# Fitting a helical minibinder to a deazaflavin-dependent nitroreductase

This site on the deazaflavin-dependent nitroreductase from Actinomycetes mixes aromatic and aliphatic side chains with polar groups and positively charged loops. A binder has to cover the oily surfaces while compensating any polar group it separates from water.

Target sequence: MTTDSLKSRFLQLGRHRAVARAIRATVPLDKAVTRLSGGRVHLVPEALLPQITLTTVGRRSGVARAVPLLYVHDGEDFVVIASNFGQEKHPAWSYNLEANPDAEVLLGTRRIPVHAQRMSEADRKRLWPSITAMWPAYDDYIDWAGDRTIKLYRLTPR

The binder has 64 residues, arranged as two helices joined by a loop.

Starting sequence: SKEFLEALREYLILNTQYKQFKANMENADEPLSEADIAGYERGAEYFERRLAEKIAELIRLAAQ

Structure prediction before any mutation:
């Protein structure tokens, strides 16, 4: 066992804990927003908050993993964006869909089985104006990605 | 007000993306590259700052 290898492991754990601490820091903010809104969070129409929860099968674990995502429509299909927020790897759910394209969308209370297909670059270019109209910060996320392509997935109800 | 509802919408969208960002970190395969670690640190700073800005805006608008 090498001292340098152990030190590297501990440094990585320290960074993970710092990131995990930053993630947990938003819990009081959610409660504050609920109080400030007077419970009006439900008054935001679905057209103004295009959110689903996507459940994928973990490609290595086989365990279901749920993640909230923004989406746009392409006809009857949902389109989700695999933004990595400047990280080198794509989101885990995108790798999961590549391994097993059967997934589930939760839209409000509706559970919708879907089949996923990675969209072409032509489809991505066609849909990008809708995506940035929904949330303009996606142009910033593309800048953060550098030379990495942000993937889009079509989720077709089945 | 319309301004409050728009600020609330933006907060809710930011929060959804912050949850996705956190899920990306929690589900990442190890070992993490230095680029991945830097991306997580940058994203955490970005989302914490943007969420705090929106909370302050919601507080200001609620006082009107």
């Amino acid at each position: 066992m090498t001292t340098d290898s152990l030190k590297s492991r501990f440094l990585q754990l320290g960074r993970h804990r710092a990131v995990a601490r930053a993630i947990r820091a938003t819990v009081p903010l959610d409660k504050a927003v609920t109080r400030l809104s007077g419970g009006r969070v439900h008054l935001v129409p679905e057209a103004l908050l295009p959110q689903i929860t996507l459940t994928t099968v973990g490609r290595r674990s086989g365990v279901a993993r749920a993640v909230p995502l923004l989406y746009v429509h392409d006809g009857e299909d949902f389109v989700v964006i695999a933004s990595n927020f400047g990280q080198e790897k794509h989101p885990a759910w995108s790798y999961n869909l590549e391994a097993n394209p059967d997934a589930e969308v939760l839209l409000g209370t509706r559970r919708i089985p879907v089949h996923a297909q990675r969209m072409s670059e032509a489809d991505r270019k066609r849909l990008w104006p809708s995506i940035t109209a929904m949330w303009p910060a996606y142009d910033d996320y593309i800048d953060w990605a550098g030379d990495r392509t942000i993937k889009l997935y079509r989720l077709t109800p089945r | 007000s319309k301004e409050f509802l728009e600020a609330l919408r933006e907060y809710l969208i930011l929060n959804t993306q912050y949850k996705q960002f956190k899920a990306n970190m929690e589900n990442a395969d190890e070992p993490l590259s230095e680029a991945d670690i830097a991306g997580y640190e940058r994203g955490a700073e970005y989302f914490e700052r943007r969420l705090a800005e929106k909370i302050a805006e919601l507080i200001r608008l609620a006082a009107q």

Every structure and binding effect here is computed by a predictive model, not measured. Each design makes one swap in the parent, the best design so far.

## Along the helices

Q: Binder Lys22, in the first helix, rests against target Ile23. What does K22R do?

A: Predicted affinity is essentially unchanged, and the parent stays. Arginine keeps both the positive charge and the contact with Ile23.

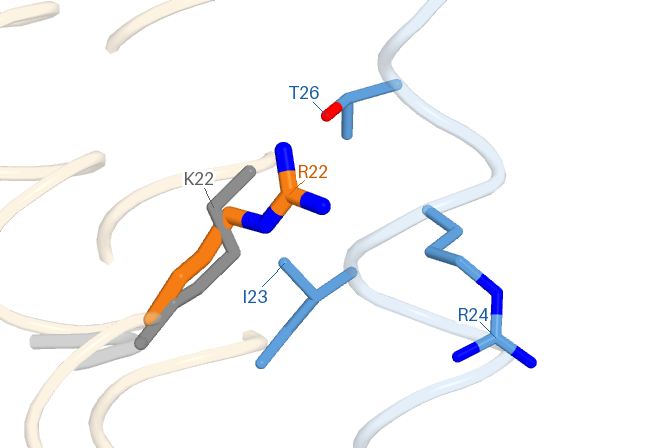
K22R beside target Ile23, Arg24 and Thr26, with the old side chain gray, the new one orange and target residues blue. Only one of the repeated predictions is pictured each time, with dashes for its possible hydrogen bonds; the discussion ignores those that don't recur across predictions.

Q: Near the end of the second helix, binder Ala62 grazes target Leu36. How does A62V fare?

A: Predicted affinity holds steady, so alanine remains. Valine meets Leu36 more fully, but this peripheral packing apparently adds little.

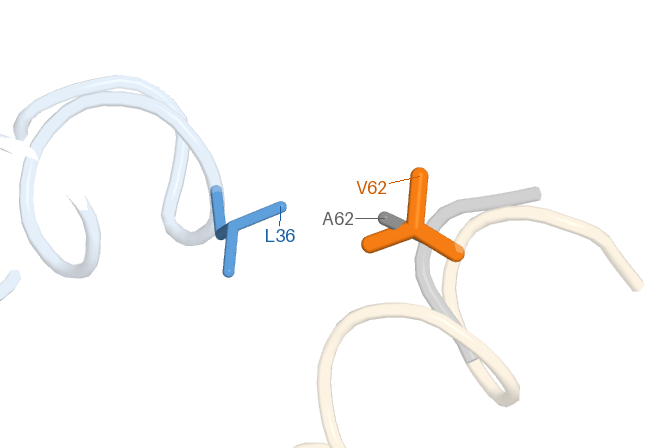
A62V beside target Leu36.

Q: Binder Phe47, in the second helix, lies against target Phe85. What follows from F47Q?

A: The design matches the parent in predicted affinity and is set aside. Glutamine only brushes target Phe85 and Tyr141. Gains elsewhere, including backbone hydrogen bonds to target Gln87, may offset the lost packing.

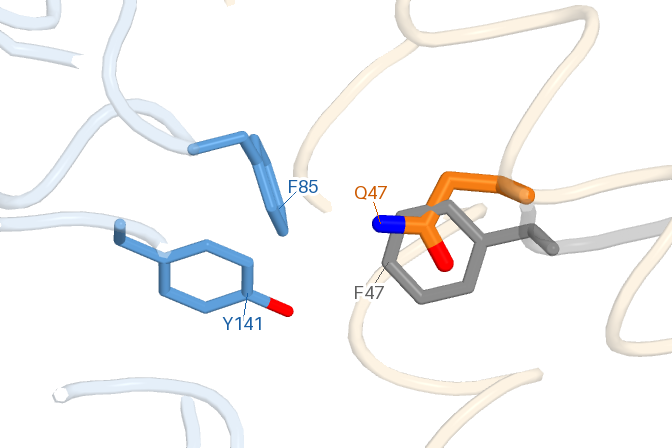
F47Q with target Phe85 and Tyr141.

Q: In the first helix, binder Lys19 touches target Pro68. What happens with K19R?

A: Predicted affinity increases, and this design becomes the parent. Arginine touches the same proline, so the contacts do not explain the gain. Its broad, flat guanidinium group may suit this strand surface better than lysine's amine.

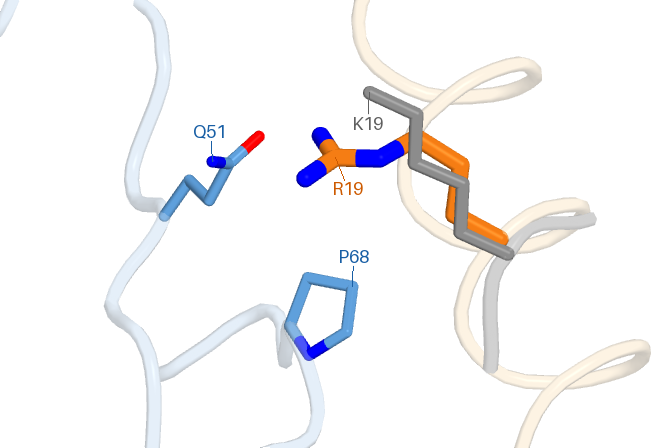
K19R near target Gln51 and Pro68.

Q: Binder Leu14, also in the first helix, leans on target Trp135. What does L14F do?

A: Predicted affinity decreases, so leucine stays. Phenylalanine still meets Trp135, but the binder shifts and its Tyr11 leaves target Asp30 and Val33. The larger, rigid ring may be hard to accommodate.

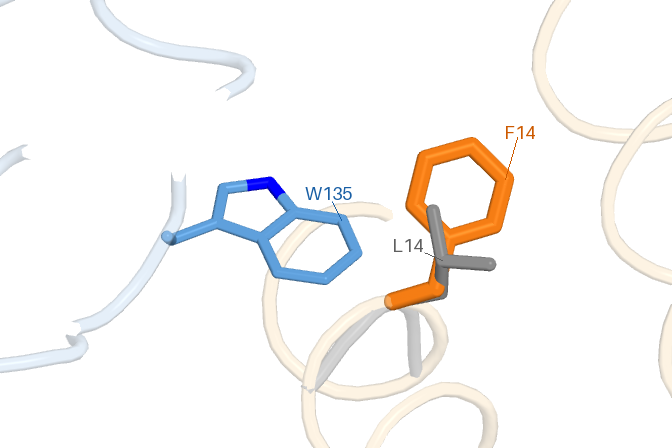
L14F at target Trp135, with the old binder overlaid on the new pose.

## The connecting loop and the first helix

Q: Binder Glu30, in the loop, only skims target Leu13. Does E30D make a difference?

A: Predicted affinity hardly moves, and glutamate is retained. Aspartate forms a salt bridge with target Arg60, but the pose shifts and packing is lost elsewhere, perhaps cancelling the benefit.

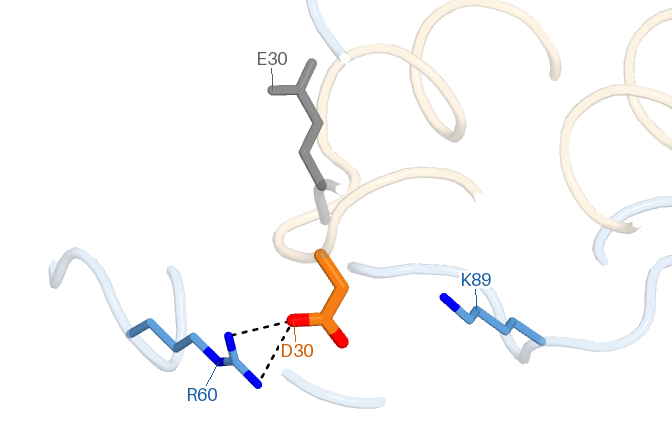
E30D near target Arg60 and Lys89, with the old binder overlaid on the new pose.

Q: Binder Arg19 sits against target Pro68. How does R19L compare?

A: The swap decreases predicted affinity, and arginine stays. Leucine still touches Pro68, but the binder moves and its Asp29 loses a salt bridge to target Arg59. Since lysine, arginine and leucine all reach the proline, length and a charged tip probably matter beyond that contact.

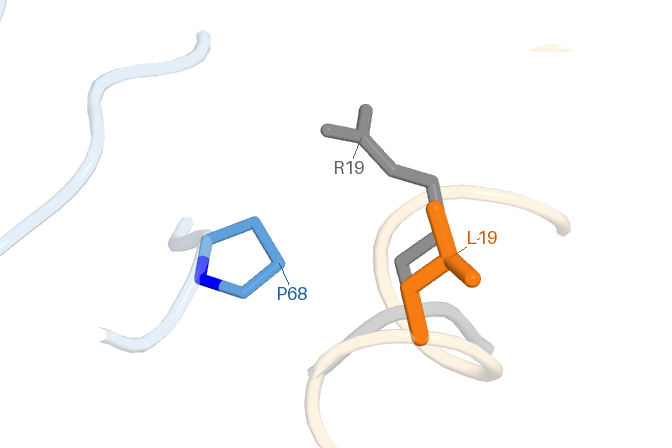
R19L at target Pro68, with the old binder overlaid on the new pose.

Q: Early in the first helix, binder Leu5 has no lasting contact with the target. What comes of L5A?

A: Predicted affinity is about the same, and the parent stands. Alanine makes no steady contact either, suggesting that this position contributes little.

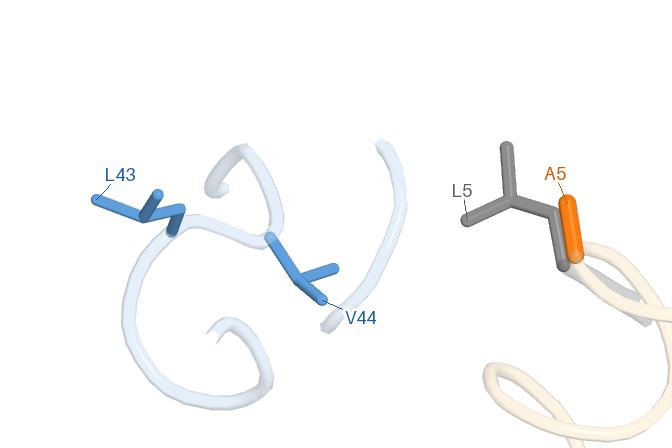
L5A with target Leu43 and Val44.

Q: Binder Tyr11, in the first helix, hydrogen-bonds to target Asp30 and touches Val33. What does Y11H do?

A: It leaves predicted affinity level and is not carried forward. Histidine finds no steady partner, and the binder repositions, with its Gln20 bonding to target Trp93. The tyrosine's contacts seem dispensable, so their loss alone is unlikely to explain the L14F result.

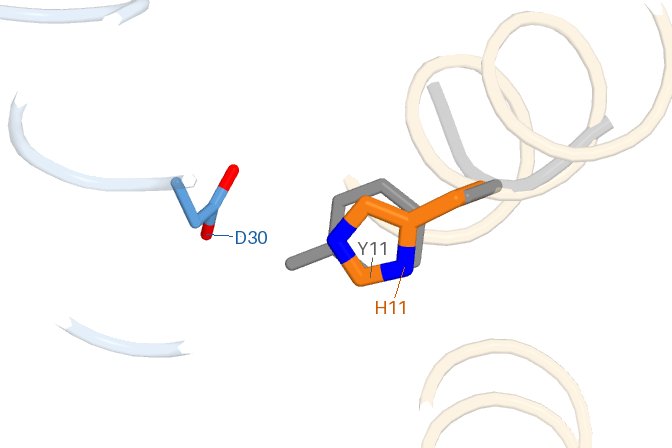
Y11H near target Asp30, with the old binder overlaid on the new pose.

## Facing the target's basic residues

Q: In the loop, binder Asp29 forms salt bridges with target Arg59 and Arg60. What happens with D29E?

A: Predicted affinity increases, making this the new parent. Glutamate instead pairs with target Arg65, lies against Gly58 and Arg60, and hydrogen-bonds to the Arg60 and Ser61 backbone and the Ser61 side chain. Binder Asn27 also gains a bond to the backbone of target Ala66. The extra methylene likely carries the same charge to better-placed partners.

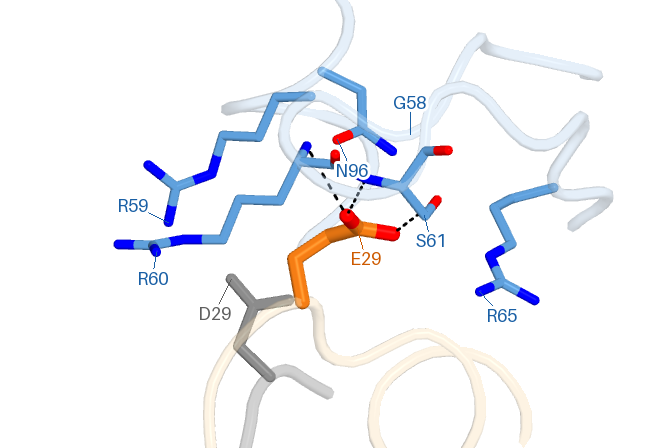
D29E among target Gly58, Arg59, Arg60, Ser61 and Arg65, with the old binder overlaid on the new pose.

Q: Early in the second helix, binder Asp36 has a salt bridge to target Lys89 and a backbone hydrogen bond to Gln87. How does D36E fare?

A: There is no appreciable change in predicted affinity, so aspartate stays. Glutamate keeps the same interactions, and its extra reach finds no new partner.

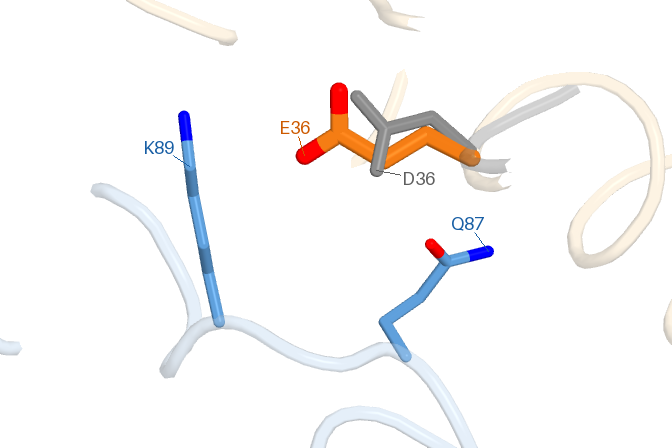
D36E beside target Gln87 and Lys89.

Q: At the end of the first helix, binder Asn27 touches target Arg65 and hydrogen-bonds to the Ala66 backbone. What follows from N27E?

A: Predicted affinity decreases sharply, and asparagine is kept. Glutamate still touches Arg65 but forms no salt bridge. The Ala66 bond disappears, as does the bond from binder Glu29 to the target's Ser61 backbone. Likely causes are that glutamate cannot donate a hydrogen bond as an amide can, and that its charge repels Glu29.

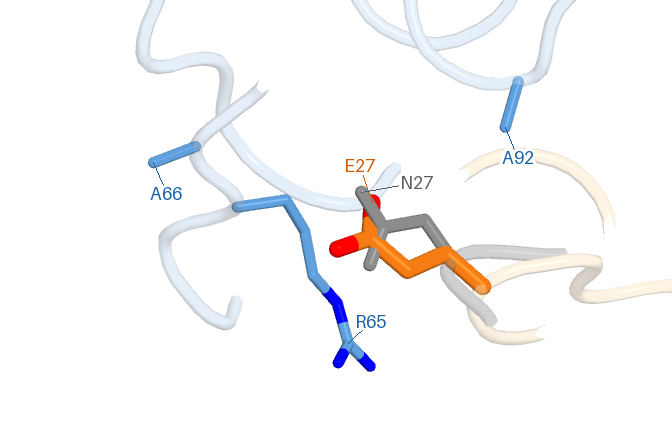
N27E with target Arg65, Ala66 and Ala92.

## Around the target's aromatic residues

Q: Midway along the first helix, binder Gln17 nestles against target Leu70, Phe85 and Tyr141 and hydrogen-bonds to Trp135, Tyr138 and Tyr141. What does Q17H do?

A: Predicted affinity stays about level, and the parent is retained. Histidine keeps the tyrosine bonds and trades the Trp135 bond for packing, apparently filling much the same role.

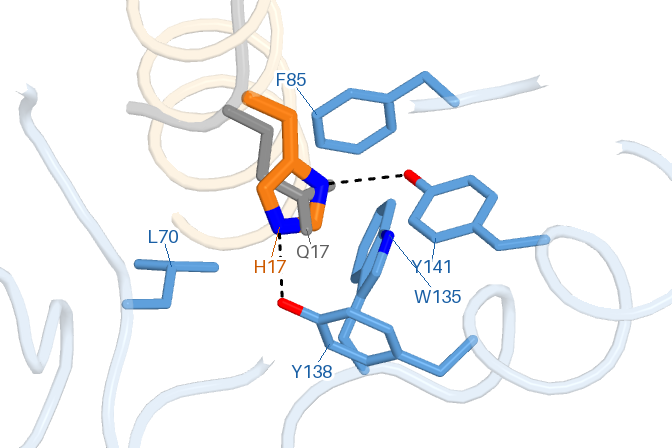
Q17H among target Leu70, Phe85, Trp135, Tyr138 and Tyr141.

Q: One turn along, binder Phe21 contacts target Ile23 and Phe85. How does F21N compare?

A: This swap increases predicted affinity and is carried forward. Asparagine gives up Ile23, still touches Phe85 and hydrogen-bonds to target Gln87. The pose shifts, and binder Tyr40 gains a bond to target Asn84. A small amide may let the binder settle better against this partly polar loop.

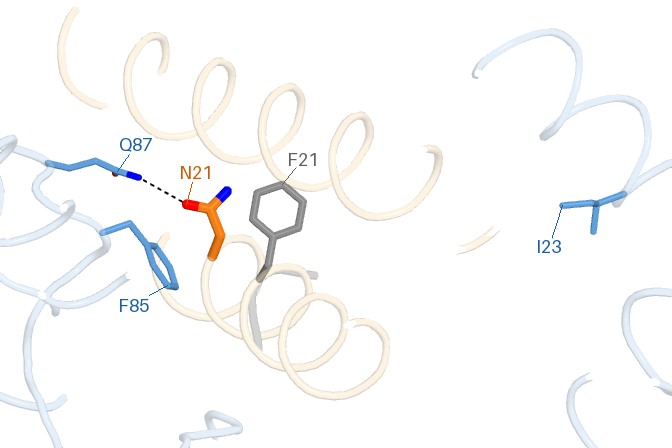
F21N with target Ile23, Phe85 and Gln87.

## Toward the ends of the chain

Q: Binder Ala56, in the second helix, makes no persistent target contact. What comes of A56S?

A: Predicted affinity is much the same, so alanine remains. The added hydroxyl finds no steady partner on the target.

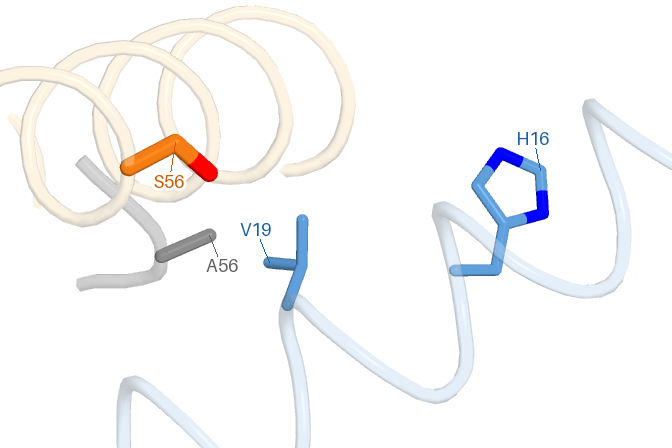
A56S with target His16 and Val19.

Q: In the first helix, binder Arg9 touches target Leu48 and hydrogen-bonds to the Met134 backbone. What happens with R9S?

A: Little changes in predicted affinity, and the parent stands. Serine touches Leu48 and bonds to its backbone, plausibly replacing the lost Met134 bond.

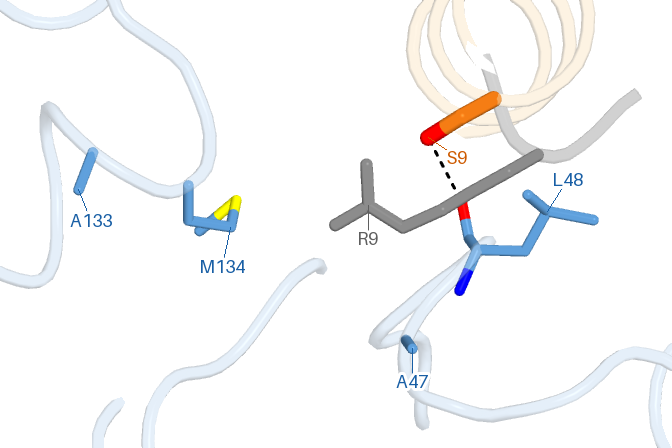
R9S near target Ala47, Leu48, Ala133 and Met134.

## The interface as a whole

The best design carries K19R, D29E and F21N. Its predicted affinity is far higher than that of the start, and its interface is modelled with confidence.

Final sequence: SKEFLEALREYLILNTQYRQNKANMENAEEPLSEADIAGYERGAEYFERRLAEKIAELIRLAAQ

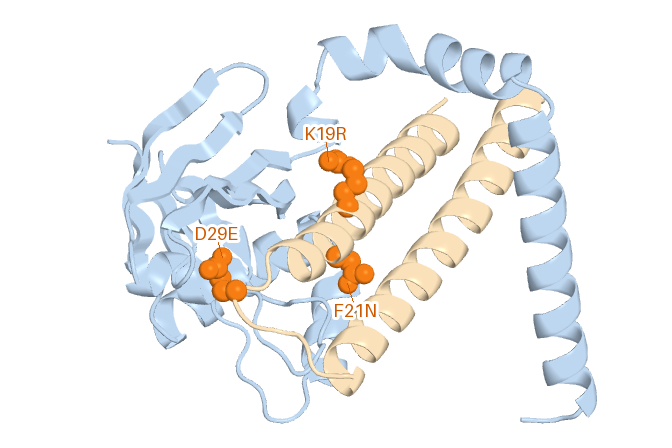
The final complex, with the target pale blue, the binder pale orange and side chains that differ from the start as orange spheres.

The binder's first helix carries most of the modelled interface. Its Ile13 and Leu14 cover target Trp135, while its Thr16 and Gln20 lie along the strand around target Pro68. At binder position 17, glutamine and histidine serve about equally, both hydrogen-bonding among the target's aromatics.

The predictions favor arginine at binder position 19, which in the final complex also bonds to target Gln51. They favor asparagine at 21 and 27, facing target Gln87 and the Ala66 backbone respectively, and glutamate at 29, long enough to reach target Ser61 and Arg65. They are indifferent to the swaps tried at 5, 9, 11, 22, 30, 36, 47, 56 and 62. They argue against phenylalanine at 14, leucine at 19 and, most strongly, glutamate at 27, even with a target arginine beside it.